The target is an anti-sigma factor antagonist from an unclassified Streptomyces: MSRSTVDGVDVVSPRGEIDHDTGRLFRAALEATDGWGGGRMVVDLSEVTFMDSTGVNVLVTAHHAALAGGGRLRLAVPRGPVLRVLELVGLDGVIAICPTVEEALAD

The starting binder is a nanobody (VHH) of 116 residues: QVQLQESGGGLVQAGGSLRLSCVASGRTSSLVTHVWFRQAPGKERKFVAAIFGGIAAYAESVKGRFTISRDNAKNTVHLQMNSLKPEDTAVYYCHSSTRGGRYQYWGKGTQVTVSS

Backbone model:
Amino acid sequence: MSRSTVDGVDVVSPRGEIDHDTGRLFRAALEATDGWGGGRMVVDLSEVTFMDSTGVNVLVTAHHAALAGGGRLRLAVPRGPVLRVLELVGLDGVIAICPTVEEALAD
Amino acid sequence: QVQLQESGGGLVQAGGSLRLSCVASGRTSSLVTHVWFRQAPGKERKFVAAIFGGIAAYAESVKGRFTISRDNAKNTVHLQMNSLKPEDTAVYYCHSSTRGGRYQYWGKGTQVTVSS
């Protein structure tokens, strides 16, 4: 799990599996960013190998918390199995998914 | 082009239940996500629950007590609130959005007051 700020945008980069066992750490990482309070946030999914409903719930909650505060959350670079989960649950129609982190950072 | 109207708020004793409804009118076919937010006096508006694509998500503070549901035939979203606590006191807002959040619509809110 890594976090950084690029041009005023918080970037959270989880790694490995996001599931029942790791979901609390993922939620905590998102809650610790300035983006949670209405800023701009990118979740870089390029190193995430697996995501279940726990991860989906965290992303939905973070997205709507950002919207409520006047900010935004975007997803970047979901890979095979993770992209399939996002599409299956319809989250690709709810949260913007970008093919690159650079694109997700853009205004 | 979309109007949202909440109903079902009111005064209830702690431990009680309320059911909120949000009726959407206008060009509702483009709406993808339906959300309840709440705002306590002097506080920021906070996420309560969302429903999209058959999936429901909840804030931790309401999980197990609140249930969001959708009646597509009536263009209505409900929030069943059980085991209510004084800290649930807030104005509850209905929110709906199109794909990717491109267009967003808010209702005017309904007051929920939970007394001890």
């Amino acid at each position: 799990m890594s976090r950084s700020t690029v041009d005023g945008v918080d970037v959270v980069s989880p790694r490995g599996e996001i599931d029942h066992d790791t979901g609390r750490l993922f939620r905590a990482a998102l809650e610790a960013t300035d983006g949670w309070g209405g800023g701009r946030m990118v979740v870089d999914l390029s190193e995430v190998t697996f995501m279940d409903s726990t991860g989906v719930n965290v992303l939905v909650t973070a997205h709507h918390a950002a919207l409520a505060g006047g900010g935004r959350l975007r997803l970047a670079v979901p890979r095979g199995p993770v992209l399939r989960v996002l599409e299956l649950v319809g989250l690709d129609g709810v949260i913007a998914i970008c093919p690159t982190v650079e694109e997700a950072l853009a205004d | 082009q979309v109007q949202l109207q909440e109903s079902g708020g009111g005064l209830v004793q702690a431990g009680g239940s309320l059911r909120l409804s949000c009726v959407a009118s206008g060009r509702t076919s483009s709406l993808v996500t339906h959300v309840w937010f709440r705002q306590a006096p002097g506080k920021e508006r906070k996420f309560v629950a969302a429903i999209f694509g058959g999936i429901a998500a909840y804030a931790e503070s309401v999980k197990g007590r609140f249930t969001i549901s959708r009646d597509n035939a009536k263009n209505t979203v409900h929030l069943q609130m059980n085991s209510l606590k004084p800290e649930d006191t807030a104005v509850y807002y209905c929110h709906s959005s199109t794909r990717g959040g491109r267009y967003q619509y808010w209702g005017k809110g309904t007051q929920v007051t939970v007394s001890s």

The site of interest draws on two stretches of the target. One is helical and presents Val60, His63, His64, Leu67 and Ala68. The other runs from Val89 to Ala96 and mixes helix with loop. Residues are numbered sequentially along each chain, without an antibody numbering scheme.

All structures and binding effects here are computed rather than measured, and they may be mistaken. Each mutant carries one mutation in the binder and is compared with the template, the best design so far.

We begin in CDR1, where Thr33→Ser likely makes the binder neither tighter nor looser than the starting template. Serine keeps threonine's hydroxyl and drops its methyl group. Neither version can be placed reliably on the target, so there are no contacts to compare, and threonine stays.

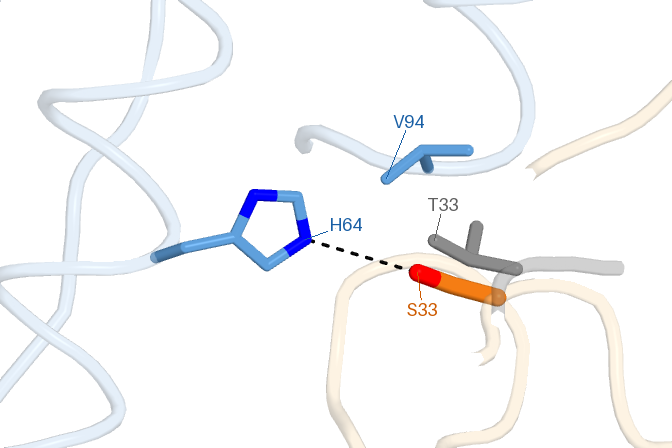
Thr33→Ser, with the old side chain in gray, the new one in orange, and target His64 and Val94 in blue. Each close-up shows one of several predicted models, with close polar atoms joined by dashes; the text follows the consensus of the predictions, so the two can differ.

Put simply, Phe52→Trp in CDR2 is predicted to make the binder stick far more tightly. With phenylalanine there is no well-defined complex. Tryptophan settles against target Val56, Val60, Leu91 and Val94 and forms a hydrogen bond to the backbone of target Val89. The indole probably suits this spot in two ways: its broad surface bridges hydrophobic residues from both stretches, and its NH is a donor that phenylalanine lacks. This mutant becomes the template.

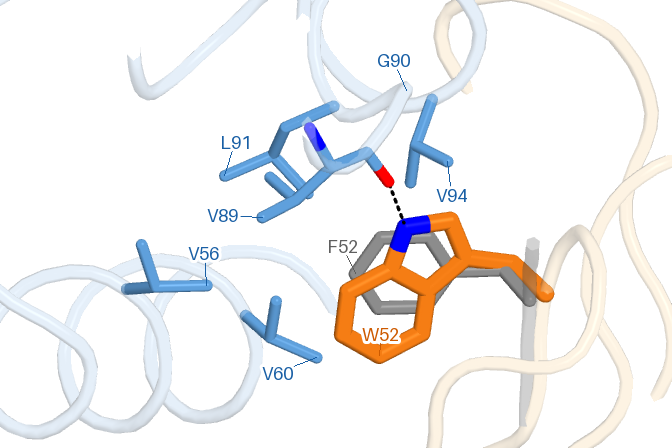
Phe52→Trp, shown with target Val56, Val60, Val89, Leu91 and Val94.

With Val35→Leu in CDR1, the binder is expected to bind much less readily. Valine rests against target His64, whereas the leucine mutant has no dependable placement. Both side chains are hydrophobic, so the likely difficulty is shape: leucine reaches farther and may crowd the helix.

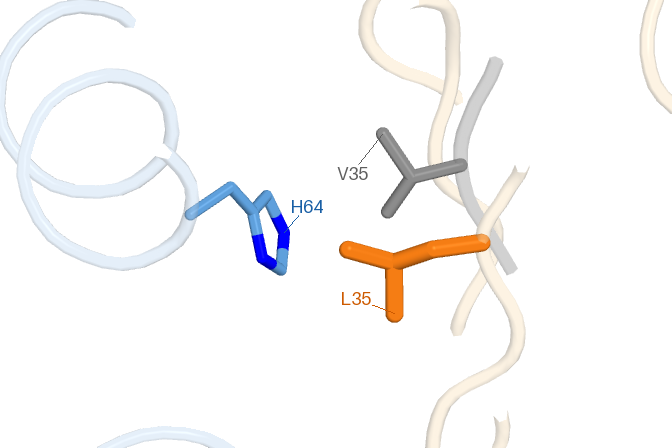
Val35→Leu, shown with target His64.

Ala50→Asn in CDR2 likely gives a far looser binder than the template. Alanine only grazes target Val60 and His64, and with asparagine the whole docking becomes uncertain. A light contact need not mean spare room. The amide may be too large for the gap, or costly to bury without hydrogen-bond partners.

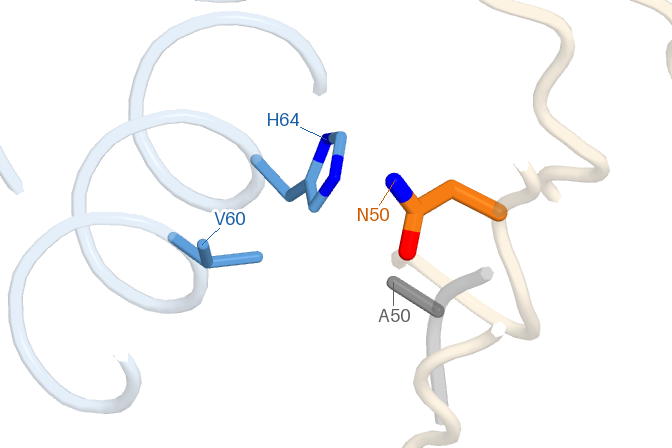
Ala50→Asn, shown with target Val60 and His64.

Ala57→Leu, also in CDR2, is predicted to make the binder stick less tightly. Alanine lies against target Asn57 and Val60, and leucine keeps only Val60. Elsewhere, binder Thr33, Phe47 and Trp52 lose contact with target His64, Thr61 and Val56 respectively, while binder Gly100 gains a backbone hydrogen bond with target Gly93. The bulkier side chain seems to shift how the nanobody sits.

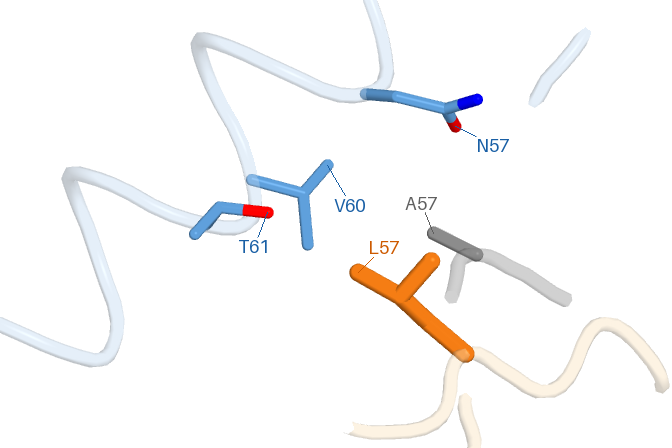
Ala57→Leu, shown with target Asn57, Val60 and Thr61.

Carrying Thr33→Ile, the binder is computed to bind much less readily. In this template threonine leans on target His64, but the isoleucine mutant finds no clear position. Isoleucine replaces the hydroxyl with an ethyl group, so added bulk, lost polarity or both could be responsible.

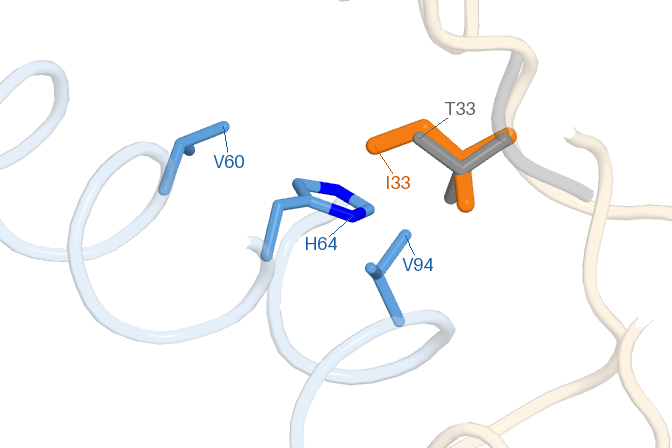
Thr33→Ile, shown with target Val60, His64 and Val94.

Trp52→Val likely makes a far looser binder. Tryptophan's hydrophobic contacts and its hydrogen bond to target Val89 give way to an ill-defined complex. Valine is nonpolar but presumably too short to span the patch from target Val60 to Leu91 and Val94, and its side chain has no donor.

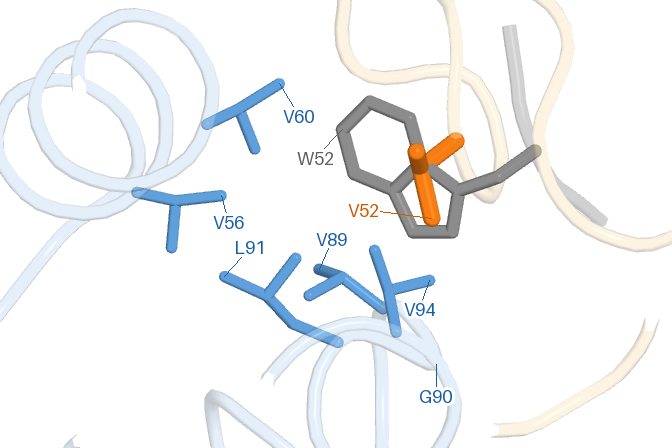
Trp52→Val, shown with target Val56, Val60, Val89, Leu91 and Val94.

Trp52→Tyr is predicted to make the binder stick far less tightly. Where tryptophan nestles among the target's valines and Leu91, tyrosine yields no trustworthy arrangement. Tyrosine is aromatic and can donate a hydrogen bond, so those properties alone appear insufficient. The size of the indole and the exact position of its NH probably matter.

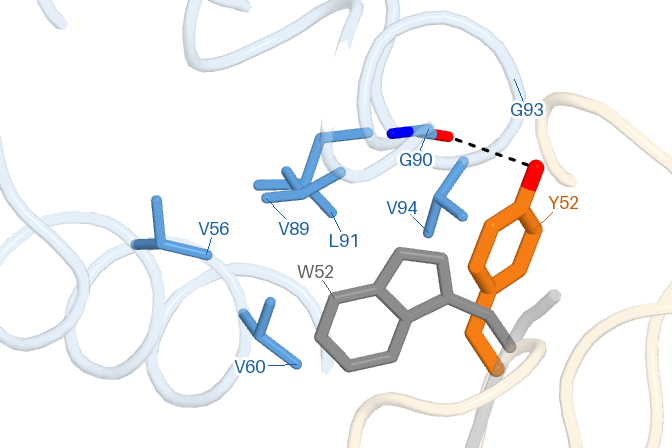
Trp52→Tyr, shown with target Val56, Val60, Val89, Leu91 and Val94.

With Arg99→Asp in CDR3, the binder is expected to bind less readily. Arginine lies against target Gly93, which aspartate hardly reaches, and neighbouring binder Gly100 loses a backbone hydrogen bond with target Val94. Aspartate is shorter and also brings negative charge near target Asp92. Either feature could ease the loop away from the surface.

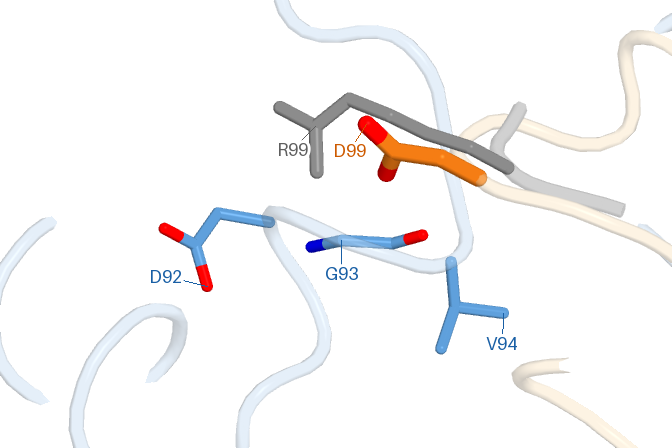
Arg99→Asp, shown with target Asp92, Gly93 and Val94.

Tyr58→Pro in CDR2 likely leaves the binder looser than the template. The tyrosine's backbone forms a hydrogen bond to target Asn57, while proline makes no lasting contact. Binder Gln104 also loses its hydrogen bond to the backbone of target Leu67. Proline has no backbone NH and restricts the chain's shape, which plausibly makes it a poor fit where the main chain does the binding.

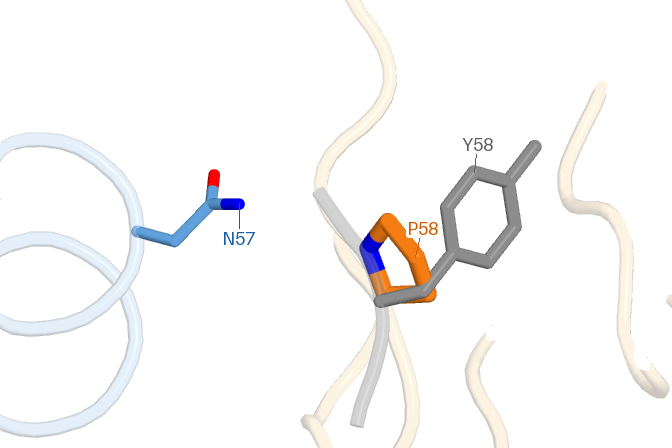
Tyr58→Pro, shown with target Asn57.

Put simply, Gly101→Ala in CDR3 is predicted to make the binder stick far more tightly. Glycine only brushes target His63, Leu67 and Val94, whereas alanine sits firmly against Leu67. The added methyl group offers hydrophobic surface and may also steady the loop, since alanine allows fewer backbone conformations.

The changes spread beyond this position. Binder Arg45 gains a hydrogen bond to the backbone of target Ala68, binder Arg99 a salt bridge with target Asp92, and binder Gly100 a backbone hydrogen bond with target Gly93. Binder Thr33, Phe47 and Trp52 draw back from target His64, Thr61 and Val56 respectively. Those same losses, and the same Gly93 bond, accompany Ala57→Leu, so they cannot by themselves explain either outcome. The template now carries Trp52 and Ala101.

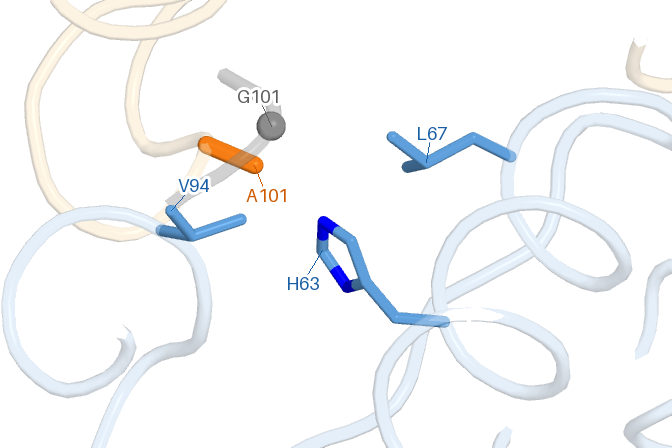
Gly101→Ala, shown with target His63, Leu67 and Val94.

Given Trp52→Met, the binder is computed to bind much less readily. In the new template tryptophan contacts target Val60, Gly90, Leu91 and Val94 and keeps its hydrogen bond to target Val89. With methionine, no reliable complex emerges. A flexible hydrophobic chain apparently cannot stand in for the flat, rigid indole and its donor, in keeping with the valine and tyrosine mutants.

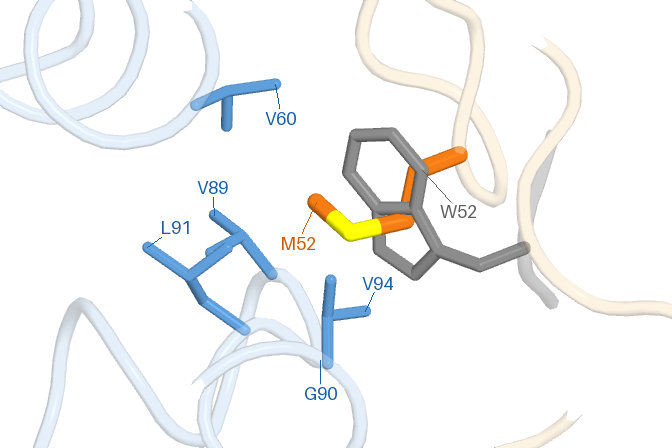
Trp52→Met, shown with target Val60, Val89, Gly90, Leu91 and Val94.

Gly100→Arg in CDR3 likely makes the binder neither tighter nor looser. Arginine keeps glycine's backbone hydrogen bond with target Gly93, adds a hydrogen bond to the backbone of target Asp92, and lies across target Gly93, Ile95 and Ala96. Binder Phe47 picks up target Val60 and Thr61, and binder Ala57 also meets Val60. However, binder Arg45 and Arg99 lose their links to target Ala68 and Asp92. Gains and losses seem to cancel, and the template keeps glycine.

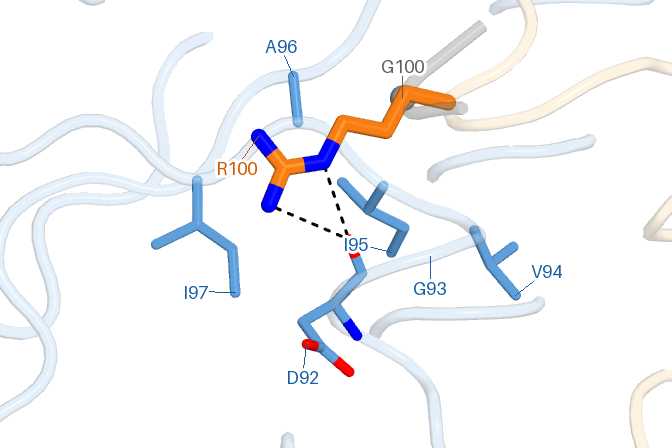
Gly100→Arg, shown with target residues Asp92 through Ile97.

Gly100→Phe is predicted to make the binder stick less tightly. The ring covers target Gly93, Ile95 and Ala96, but glycine's backbone hydrogen bond with Gly93 is gone. Binder Phe47 and Ala57 gain contacts with target Thr61 and Val60, while binder Arg45 releases target Ala68 and binder Arg99 leaves both target Asp92 and Gly93. Comparison with the arginine mutant suggests that the weakened hold on Gly93 tips the balance.

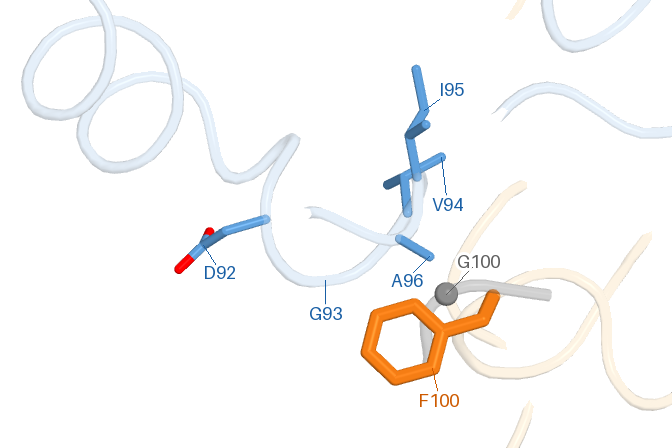
Gly100→Phe, shown with target residues Asp92 through Ala96.

With Gly100→Thr, the binder is expected to bind about as before. Threonine preserves the backbone bond with target Gly93 and adds contact with target Ile95 and Ala96. Binder Phe47, Ala57 and Gln104 gain target Thr61, Val60 and Leu67 respectively, while the binder's Arg45 hydrogen bond and Arg99 salt bridge disappear again. Across the mutants at position 100, keeping the main-chain bond appears to matter more than adding side-chain surface. The template is unchanged.

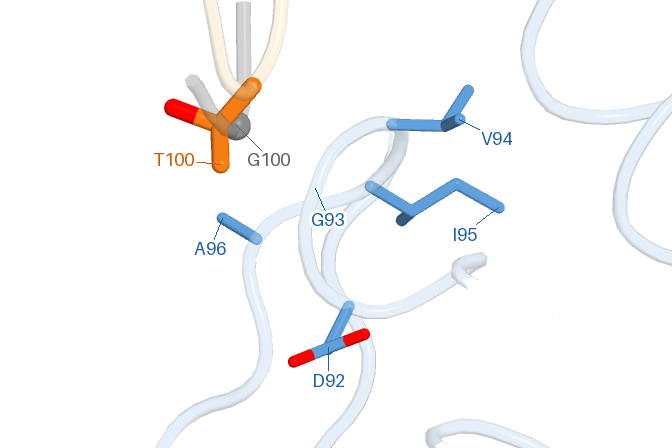
Gly100→Thr, shown with target residues Asp92 through Ala96.

Val32→Asp in CDR1 likely produces a far looser binder. Valine just skims target Gly93, and aspartate skims Gly93 and Val94. Binder Arg45 loses its bond to target Ala68, while binder Phe47, Ala57 and Trp106 gain contacts with target Thr61, Val60 and Ala68 respectively. These contacts do not explain so large a drop. Possibly the carboxylate is partly shielded from water, or it disturbs the shape of CDR1.

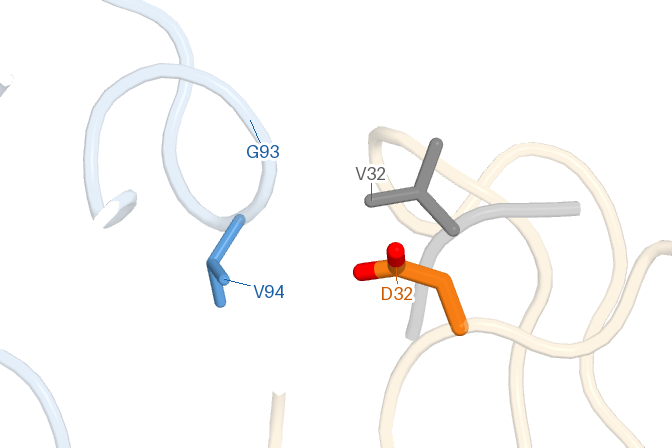
Val32→Asp, shown with target Gly93 and Val94.

Arg99→Ile is predicted to make the binder stick far less tightly. Isoleucine retains the contact with target Gly93 but cannot form arginine's salt bridge with target Asp92. Binder Arg45 lets go of target Ala68, although binder Phe47 and Ala57 gain target Thr61 and Val60, and the backbone of binder Tyr58 bonds to target Asn57. The lost bridge is unlikely to be the whole story, since Gly100→Arg and Gly100→Thr lose it at no net cost. Arginine's length and general positive charge may both help, and aspartate and isoleucine offer neither.

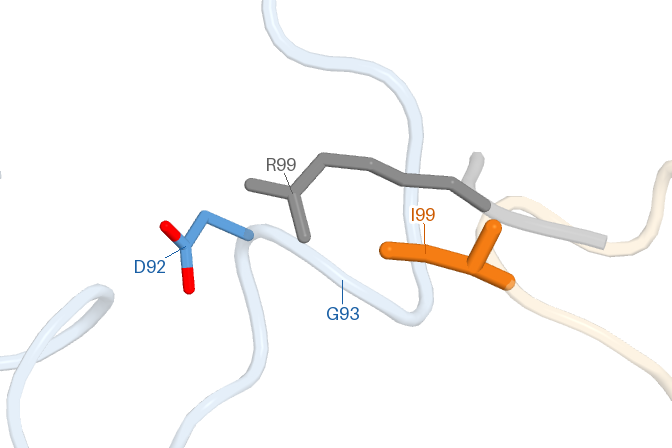
Arg99→Ile, shown with target Asp92 and Gly93.

With Thr33→Ser made on the present template, the binder is expected to bind more readily. Threonine here only lightly touches target His64 and Val94, whereas serine fits against Val94. The gain comes even though binder Arg99 loses its salt bridge with target Asp92. Removing the methyl group may let CDR1 approach more closely, which agrees with the poor result for the larger isoleucine. The same mutation is neutral in the starting design, perhaps because that design has no settled interface to refine. Serine is carried forward.

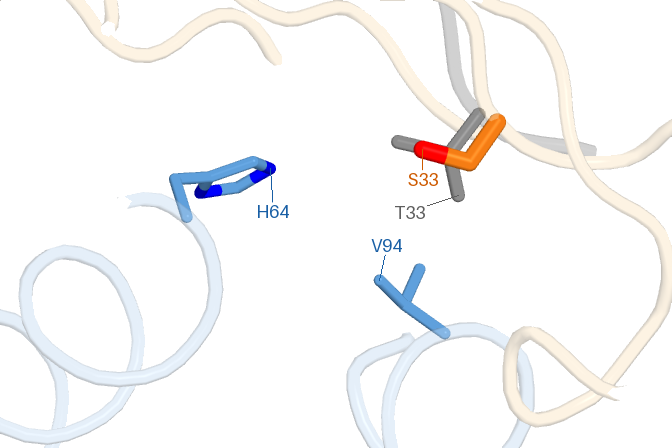
Thr33→Ser, shown with target His64 and Val94.

The best design overall combines Thr33→Ser, Phe52→Trp and Gly101→Ala. It has a well-defined modelled interface and is predicted to bind far better than the starting nanobody.

Its sequence is: QVQLQESGGGLVQAGGSLRLSCVASGRTSSLVSHVWFRQAPGKERKFVAAIWGGIAAYAESVKGRFTISRDNAKNTVHLQMNSLKPEDTAVYYCHSSTRGARYQYWGKGTQVTVSS

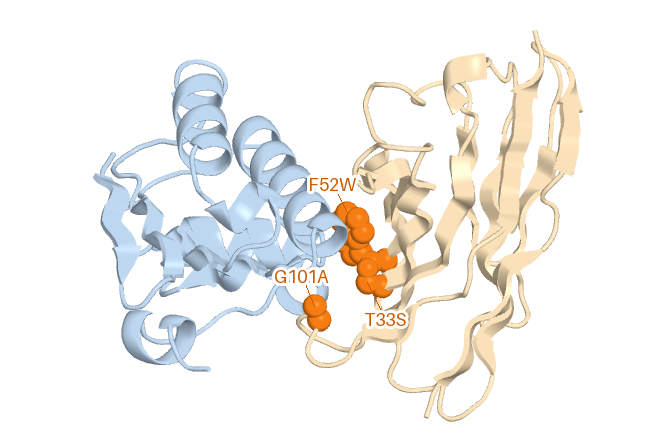
The whole final complex, with the target in pale blue, the binder in pale orange, and the side chains of binder Ser33, Trp52 and Ala101 as orange spheres.

What, then, does this target want from a binder? Above all, the predictions favor tryptophan at binder position 52, covering target Val60, Gly90, Leu91 and Val94 and donating a hydrogen bond to the backbone of target Val89. Phenylalanine, tyrosine, valine and methionine all fall far short. Around this anchor they favor compact binder side chains: Ser33 against target Val94, Val35 and Ala50 against target His64, and alanine at 57. Binder Phe37, Arg45 and Phe47 also line the target helix, and binder Ile55 meets target Val89, though no mutant tests these positions.

In CDR3 the predictions favor alanine over glycine at 101, arginine at 99 beside target Asp92 and Gly93, and a residue at 100 that preserves the backbone hydrogen bond with target Gly93, as glycine, arginine and threonine do. They argue against extra bulk at binder positions 33, 35, 50 and 57, aspartate at 32 or 99, isoleucine at 99, proline at 58 and phenylalanine at 100.